The target is RNA polymerase subunit sigma-70 from Sphingobacterium.

Target sequence: METKEMECYLQLDETEAIIQLNHGSESSFTSIYHRHHQKIYGNILKVVHSPEHAQEILQDVFLSLWQNRYKIDKNRPLENWLFVVSFNKSMDFLKRKLREHIDFVEDYDKLYVNIEDVQEQDDIITEQLRILEEAIGQLSPRKKEVFRLCRYEGYSKERVAEMLDLSVNSVSEYLKQANKSIKQYVAGSNPYAYENGVLLLLSACIYM

Starting minibinder: LIESLRALADIVENNGPPGVSPQGERELSRAIREFRAALEAARPMGSKERARTVLAALDRFERAVQPVFERALPSPQ

All structures and binding effects here are computed, and would need experiments to confirm them.

## Round 1: Leu5 and Leu73

With Leu5→Gln and Leu73→Ala, the binder scores about level with its parent, the starting design. In the first helix, Gln5 rests against target Leu94 as leucine does. In the third, the shorter Ala73 trades target Trp81 for Asn80, while binder Pro76 takes up contact with the tryptophan, which may compensate. Neither substitution is kept.

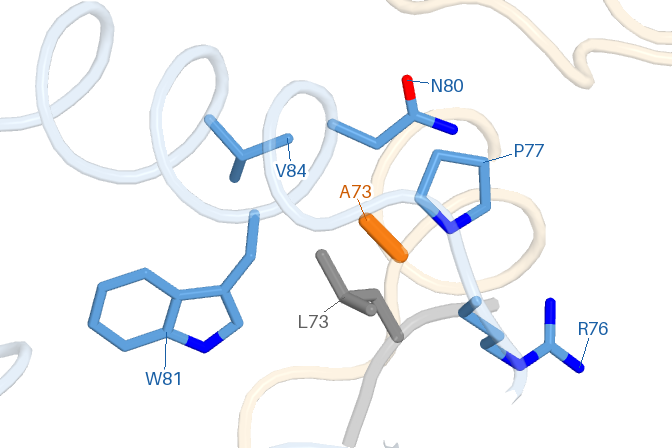
Leu73→Ala, with the old side chain gray, the new one orange, and target residues including Asn80, Trp81 and Val84 blue. In every panel, a dashed line is a polar contact in that particular model; some don't hold up in repeat predictions, and the text doesn't count them.

## Round 2: Val54 and Phe61

Val54→Met with Phe61→Ile leaves predicted binding essentially unchanged. Either hydrophobic side chain at binder position 54 lies against target Leu98. Position 61 is marginal in both designs, grazing target Phe87 as phenylalanine and target Met91 as isoleucine. The parent stays.

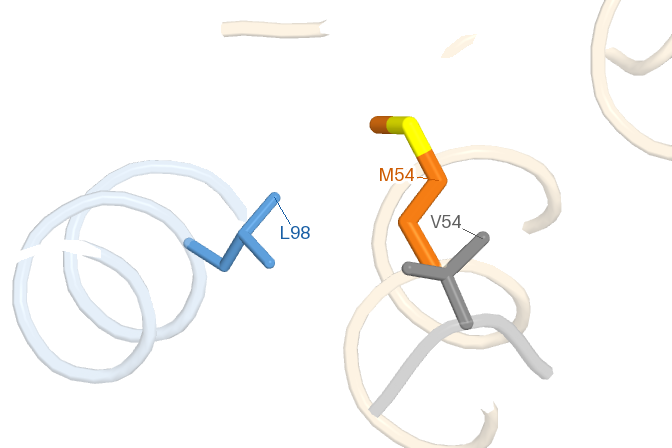
Val54→Met beside target Leu98.

## Round 3: Pro18 and Ala51

Pro18→Ser and Ala51→Leu make a far better predicted binder. In the binder's loop, Ser18 keeps the backbone hydrogen bond to target Asn80 and adds one through its hydroxyl, a group proline lacks. The larger Leu51 reaches target His101 as well as Ile102.

Elsewhere, binder Asn15 gains a hydrogen bond to target Asn43 and binder Val65 meets target Phe87, though binder Ser47 loses its bond to target His101. Either substitution could drive the gain, and both pass into the new parent.

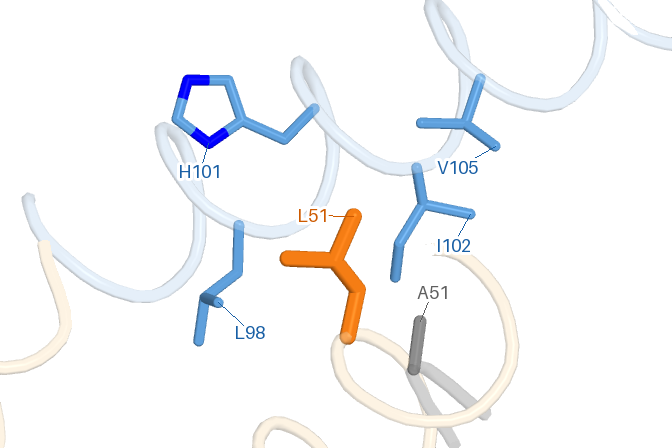
Ala51→Leu among target Leu98, His101, Ile102 and Val105.

## Round 4: Asp59 and Gln66

The pairing of Asp59→Trp and Gln66→Lys scores below the parent. Tryptophan can lean on target Lys95 but cannot replace aspartate's salt bridge to it. Binder Lys66 only brushes target Asn88, where glutamine forms a hydrogen bond. Losing these polar partnerships is a likely cause, and the variant is set aside.

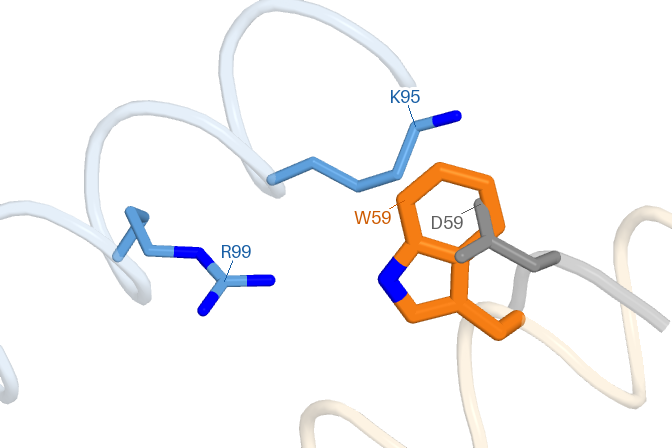
Asp59→Trp near target Lys95 and Arg99.

## Round 5: Val12 and Pro74

Together, Val12→Tyr and Pro74→Trp are predicted to destabilize the complex greatly. Tyr12 touches target Phe83 in addition to Phe87, but the binder loses Asn15's hydrogen bond and Val65's contact, perhaps because the ring crowds its neighbors. Trp74 hardly reaches target Arg76, whereas proline fits against both that residue and target Asp73. The parent is retained.

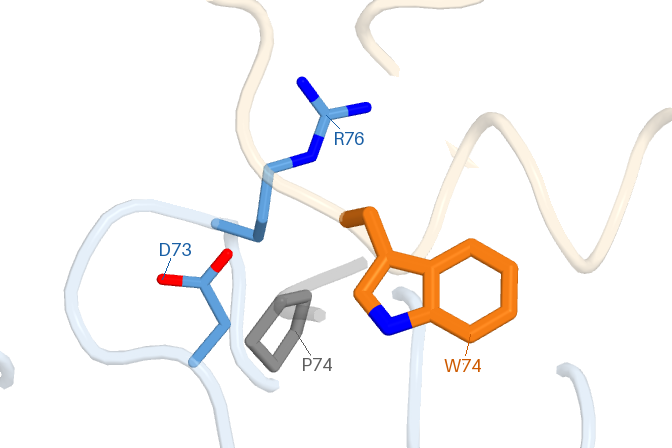
Pro74→Trp with target Asp73 and Arg76.

## Round 6: Ser47 and Pro74

The variant with Ser47→Glu and Pro74→Tyr is far superior by the score. Where serine has no stable partner, the longer Glu47 hydrogen-bonds to target His101 and lies against target Val105.

Tyr74 gives up proline's close fit and only skims the target's Lys71, Asp73, Arg76 and Trp81, but neighboring binder Ser75 now bonds to target Asp73 through both backbone and side chain. Any benefit from tyrosine may therefore be indirect. Both substitutions carry forward.

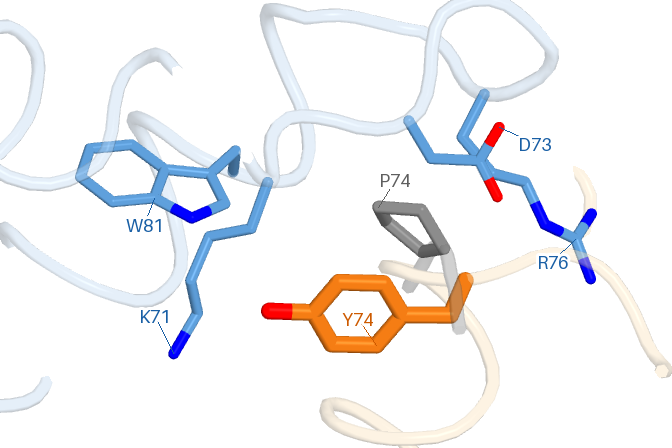
Pro74→Tyr with target Lys71, Asp73, Arg76 and Trp81.

## Round 7: Leu51 and Leu58

Leu51→Phe and Leu58→Tyr yield a much poorer predicted binder. Both rings keep the leucines' partners and also reach target Leu98, and Tyr58 hydrogen-bonds to the backbone of target Met91. However, binder Lys48 loses its salt bridge to target Asp109, and binder Val65 leaves target Phe87. The rings may be too bulky for the helix to sit well along its length, and the leucines stay.

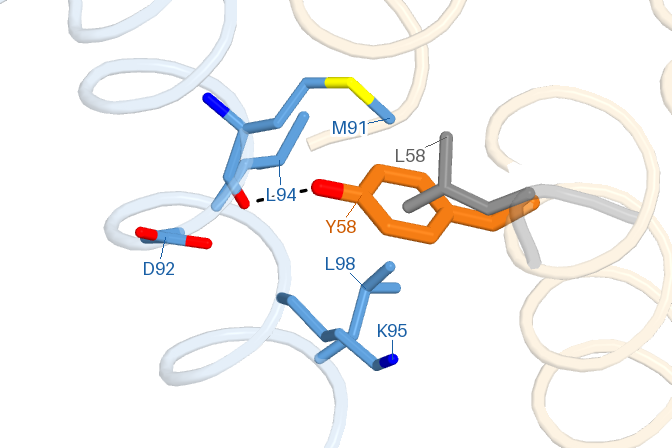
Leu58→Tyr among target Met91, Leu94, Lys95 and Leu98.

## Round 8: Gly16 and Ala72

With Gly16→Tyr and Ala72→Glu, the design is inferior by the score. Glycine sits at the edge of target Phe83, while tyrosine finds no lasting contact. The backbone hydrogen bond at binder position 72 moves from target Asn80 to Arg76, and the binder's Asn15 and Ser18 lose their side-chain bonds. The loop may need glycine's flexibility, though this pair cannot establish that. Both substitutions are dropped.

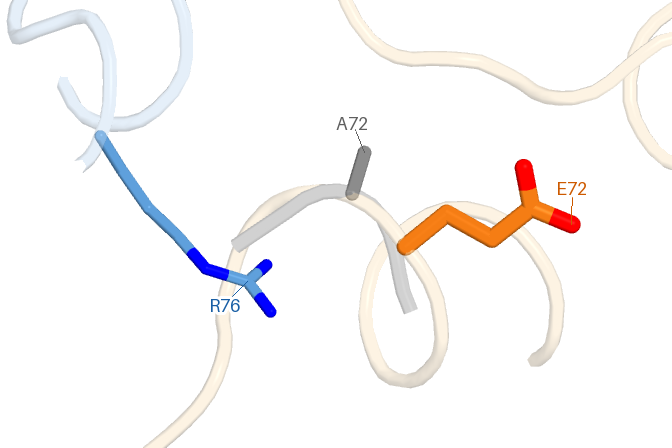
Ala72→Glu near target Arg76, with the old binder overlaid on the new pose.

## Round 9: Asp59 and Phe69

Combining Asp59→Glu with Phe69→Asp is predicted to destabilize the complex. Glu59 keeps the negative charge but switches its salt bridge from target Lys95 to Arg99. Binder Phe69 spans the target's Phe83, Val84 and Phe87; aspartate reaches only Val84 and puts a charge by a hydrophobic patch, which is probably costly. Binder Gln66 also loses its bond to target Asn88. The parent stands.

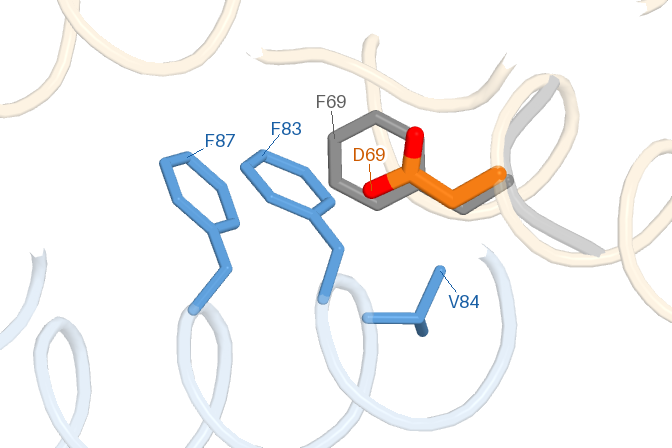
Phe69→Asp against target Phe83, Val84 and Phe87, with the old binder overlaid on the new pose.

## Round 10: Lys48 and Ser75

Lys48→Leu plus Ser75→Gly scores above the parent. Leu48 gives up the salt bridge to target Asp109 but lies against target Glu106 as well as Val105. Gly75 exchanges serine's bonds to target Asp73 for a backbone hydrogen bond to target Arg76. The backbone of binder Leu73 also engages that arginine, while binder Ala72 releases target Asn80.

The new packing and backbone bonds appear to outweigh the losses, and this variant becomes the parent.

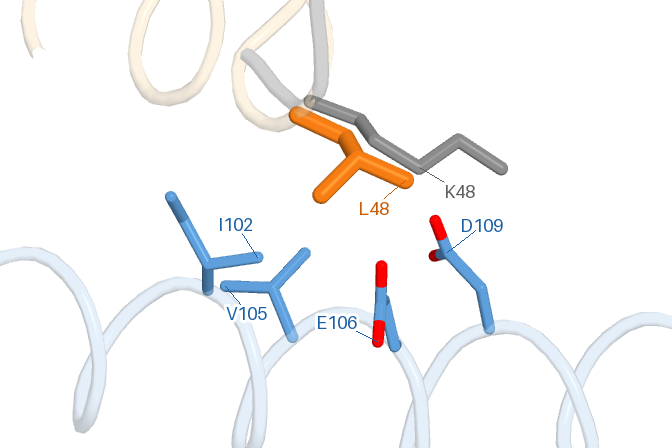
Lys48→Leu with target Ile102, Val105, Glu106 and Asp109.

## Round 11: Asp59 and Phe69

Asp59→Gly and Phe69→Gln give a poorer predicted binder. Glycine removes the salt bridge to target Lys95 and tends to loosen helices. Gln69 keeps target Val84 but loses Phe83 and Phe87, just as aspartate does in round 9. Since glutamine is neutral, the missing ring may matter beyond any charge penalty, although both rounds also alter binder position 59. Neither change is adopted.

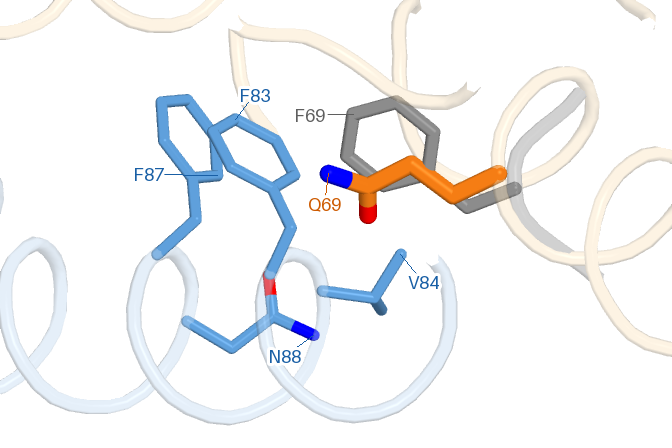
Phe69→Gln with target Phe83, Val84, Phe87 and Asn88.

## Round 12: Glu62 and Tyr74

The design carrying Glu62→Gln and Tyr74→Pro scores below the parent. Gln62 removes a negative charge close to target Asp92, but reduces the salt bridge with target Lys95 to a hydrogen bond. Proline again fits against target Asp73 and Arg76, yet the binder's Asn15 and Gln66 lose their hydrogen bonds. The salt bridge may be worth the nearby repulsion, or the cost may lie with proline. The parent is unchanged.

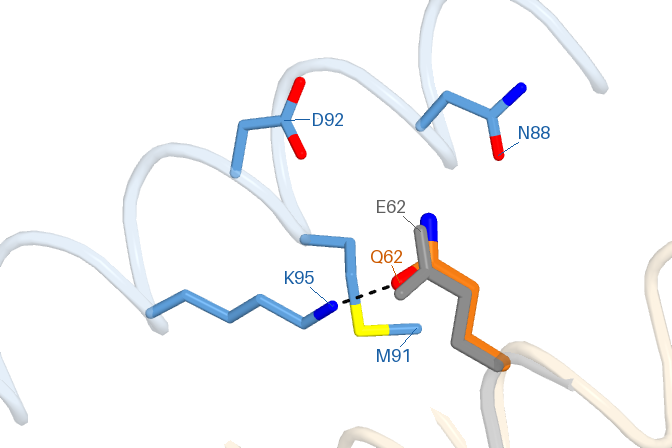
Glu62→Gln among target Asn88, Met91, Asp92 and Lys95.

## Round 13: Glu62 and Ala72

Glu62→Leu with Ala72→Leu is inferior by the score. Leu62 still rests on target Met91 but cannot pair with target Lys95, again suggesting that the charge is useful. Leu72 keeps the backbone bond to target Arg76 and adds contact with target Asn80, which loses its bond to the hydroxyl of binder Ser18. The pair is not kept.

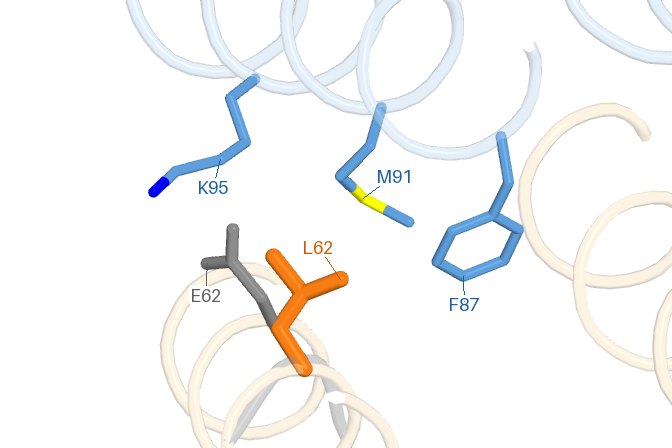
Glu62→Leu with target Phe87, Met91 and Lys95, with the old binder overlaid on the new pose.

## Round 14: Leu73 and Gln77

Leu73→Phe and Gln77→Arg are jointly predicted to destabilize the complex. Phe73 retains target Asn80 and Trp81 but loses target Val84 and the backbone bond to target Arg76. That arginine also loses its contacts with binder positions 75 and 77, possibly because the new Arg77 repels it. The parent remains.

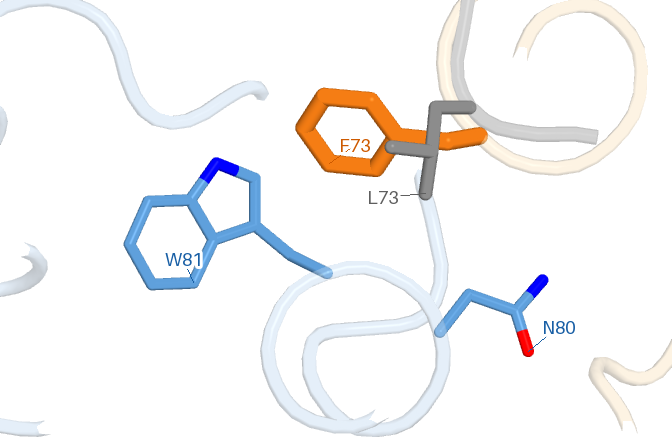
Leu73→Phe beside target Asn80 and Trp81, with the old binder overlaid on the new pose.

## Round 15: Asn15 and Leu73

When Asn15→Leu accompanies Leu73→Phe, the design scores far below the parent. Leu15 touches target Phe83 but cannot make asparagine's hydrogen bond to target Asn43. This time Phe73 swaps target Trp81 for Phe83, again losing the bond to target Arg76, and binder Pro17 comes away from target Asn80 and Phe83. The steeper drop than in round 14 hints that Asn15 matters, without isolating it. Both substitutions are discarded.

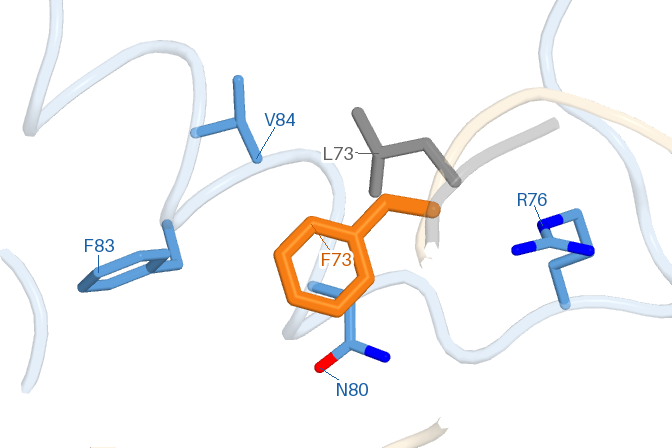
Leu73→Phe among target Arg76, Asn80, Phe83 and Val84, with the old binder overlaid on the new pose.

## Round 16: Ala7 and Ser18

Ala7→Glu and Ser18→Leu score roughly even with the parent. Glu7 lies against target Lys46 and Val47 as alanine does, forming no salt bridge. Leu18 keeps the backbone bond to target Asn80, and new contact with target Pro77 may offset the missing hydroxyl. The parent is kept.

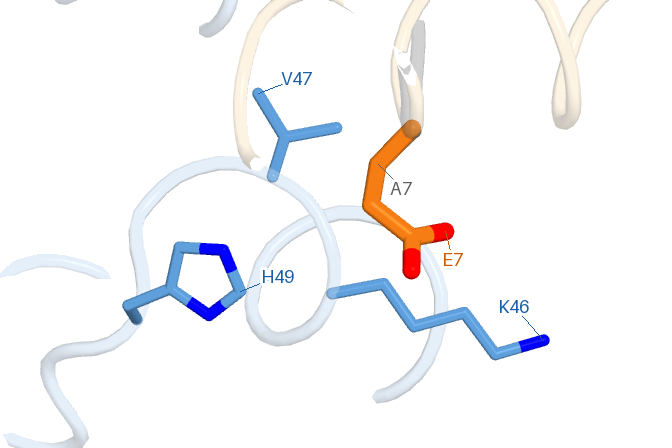
Ala7→Glu near target Lys46, Val47 and His49.

## What the target wants

The best design comes from round 10 and is a far better predicted binder than the start. It carries Pro18→Ser, Ser47→Glu, Lys48→Leu, Ala51→Leu, Pro74→Tyr and Ser75→Gly.

Final sequence: LIESLRALADIVENNGPSGVSPQGERELSRAIREFRAALEAARPMGELERLRTVLAALDRFERAVQPVFERALYGPQ

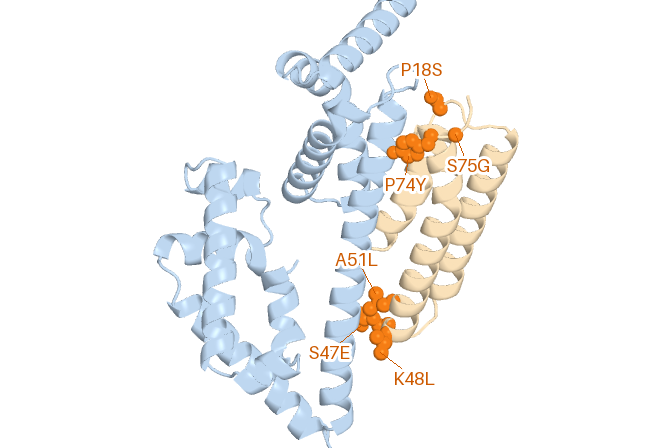
The final complex, with the target pale blue, the binder pale orange, and side chains that differ from the start as orange spheres.

Because substitutions come in pairs, preferences at single positions are inferences. The predictions favor a hydrophobic center, with the binder's Leu8, Ile11, Val12, Val65 and aromatic Phe69 covering the patch around target Phe83 and Phe87. Further along, they favor leucines at binder positions 48, 51, 55 and 58 against the target helix from Met91 to Glu106, with binder Glu47 beside target Val105.

Polar partners complete the fit: the binder's acidic Asp59 and Glu62 for target Lys95, its Asn15 for target Asn43, its Gln66 for target Asn88, and backbone bonds to target Arg76 and Asn80. Binder positions 5, 7, 18, 54 and 61 appear more tolerant.

In the binder, the predictions argue against polar residues at 69, removing the acids at 59 or 62, and aromatic rings at 12, 16, 51, 58 or 73. A bigger side chain can gain local contacts while the design loses others across the interface.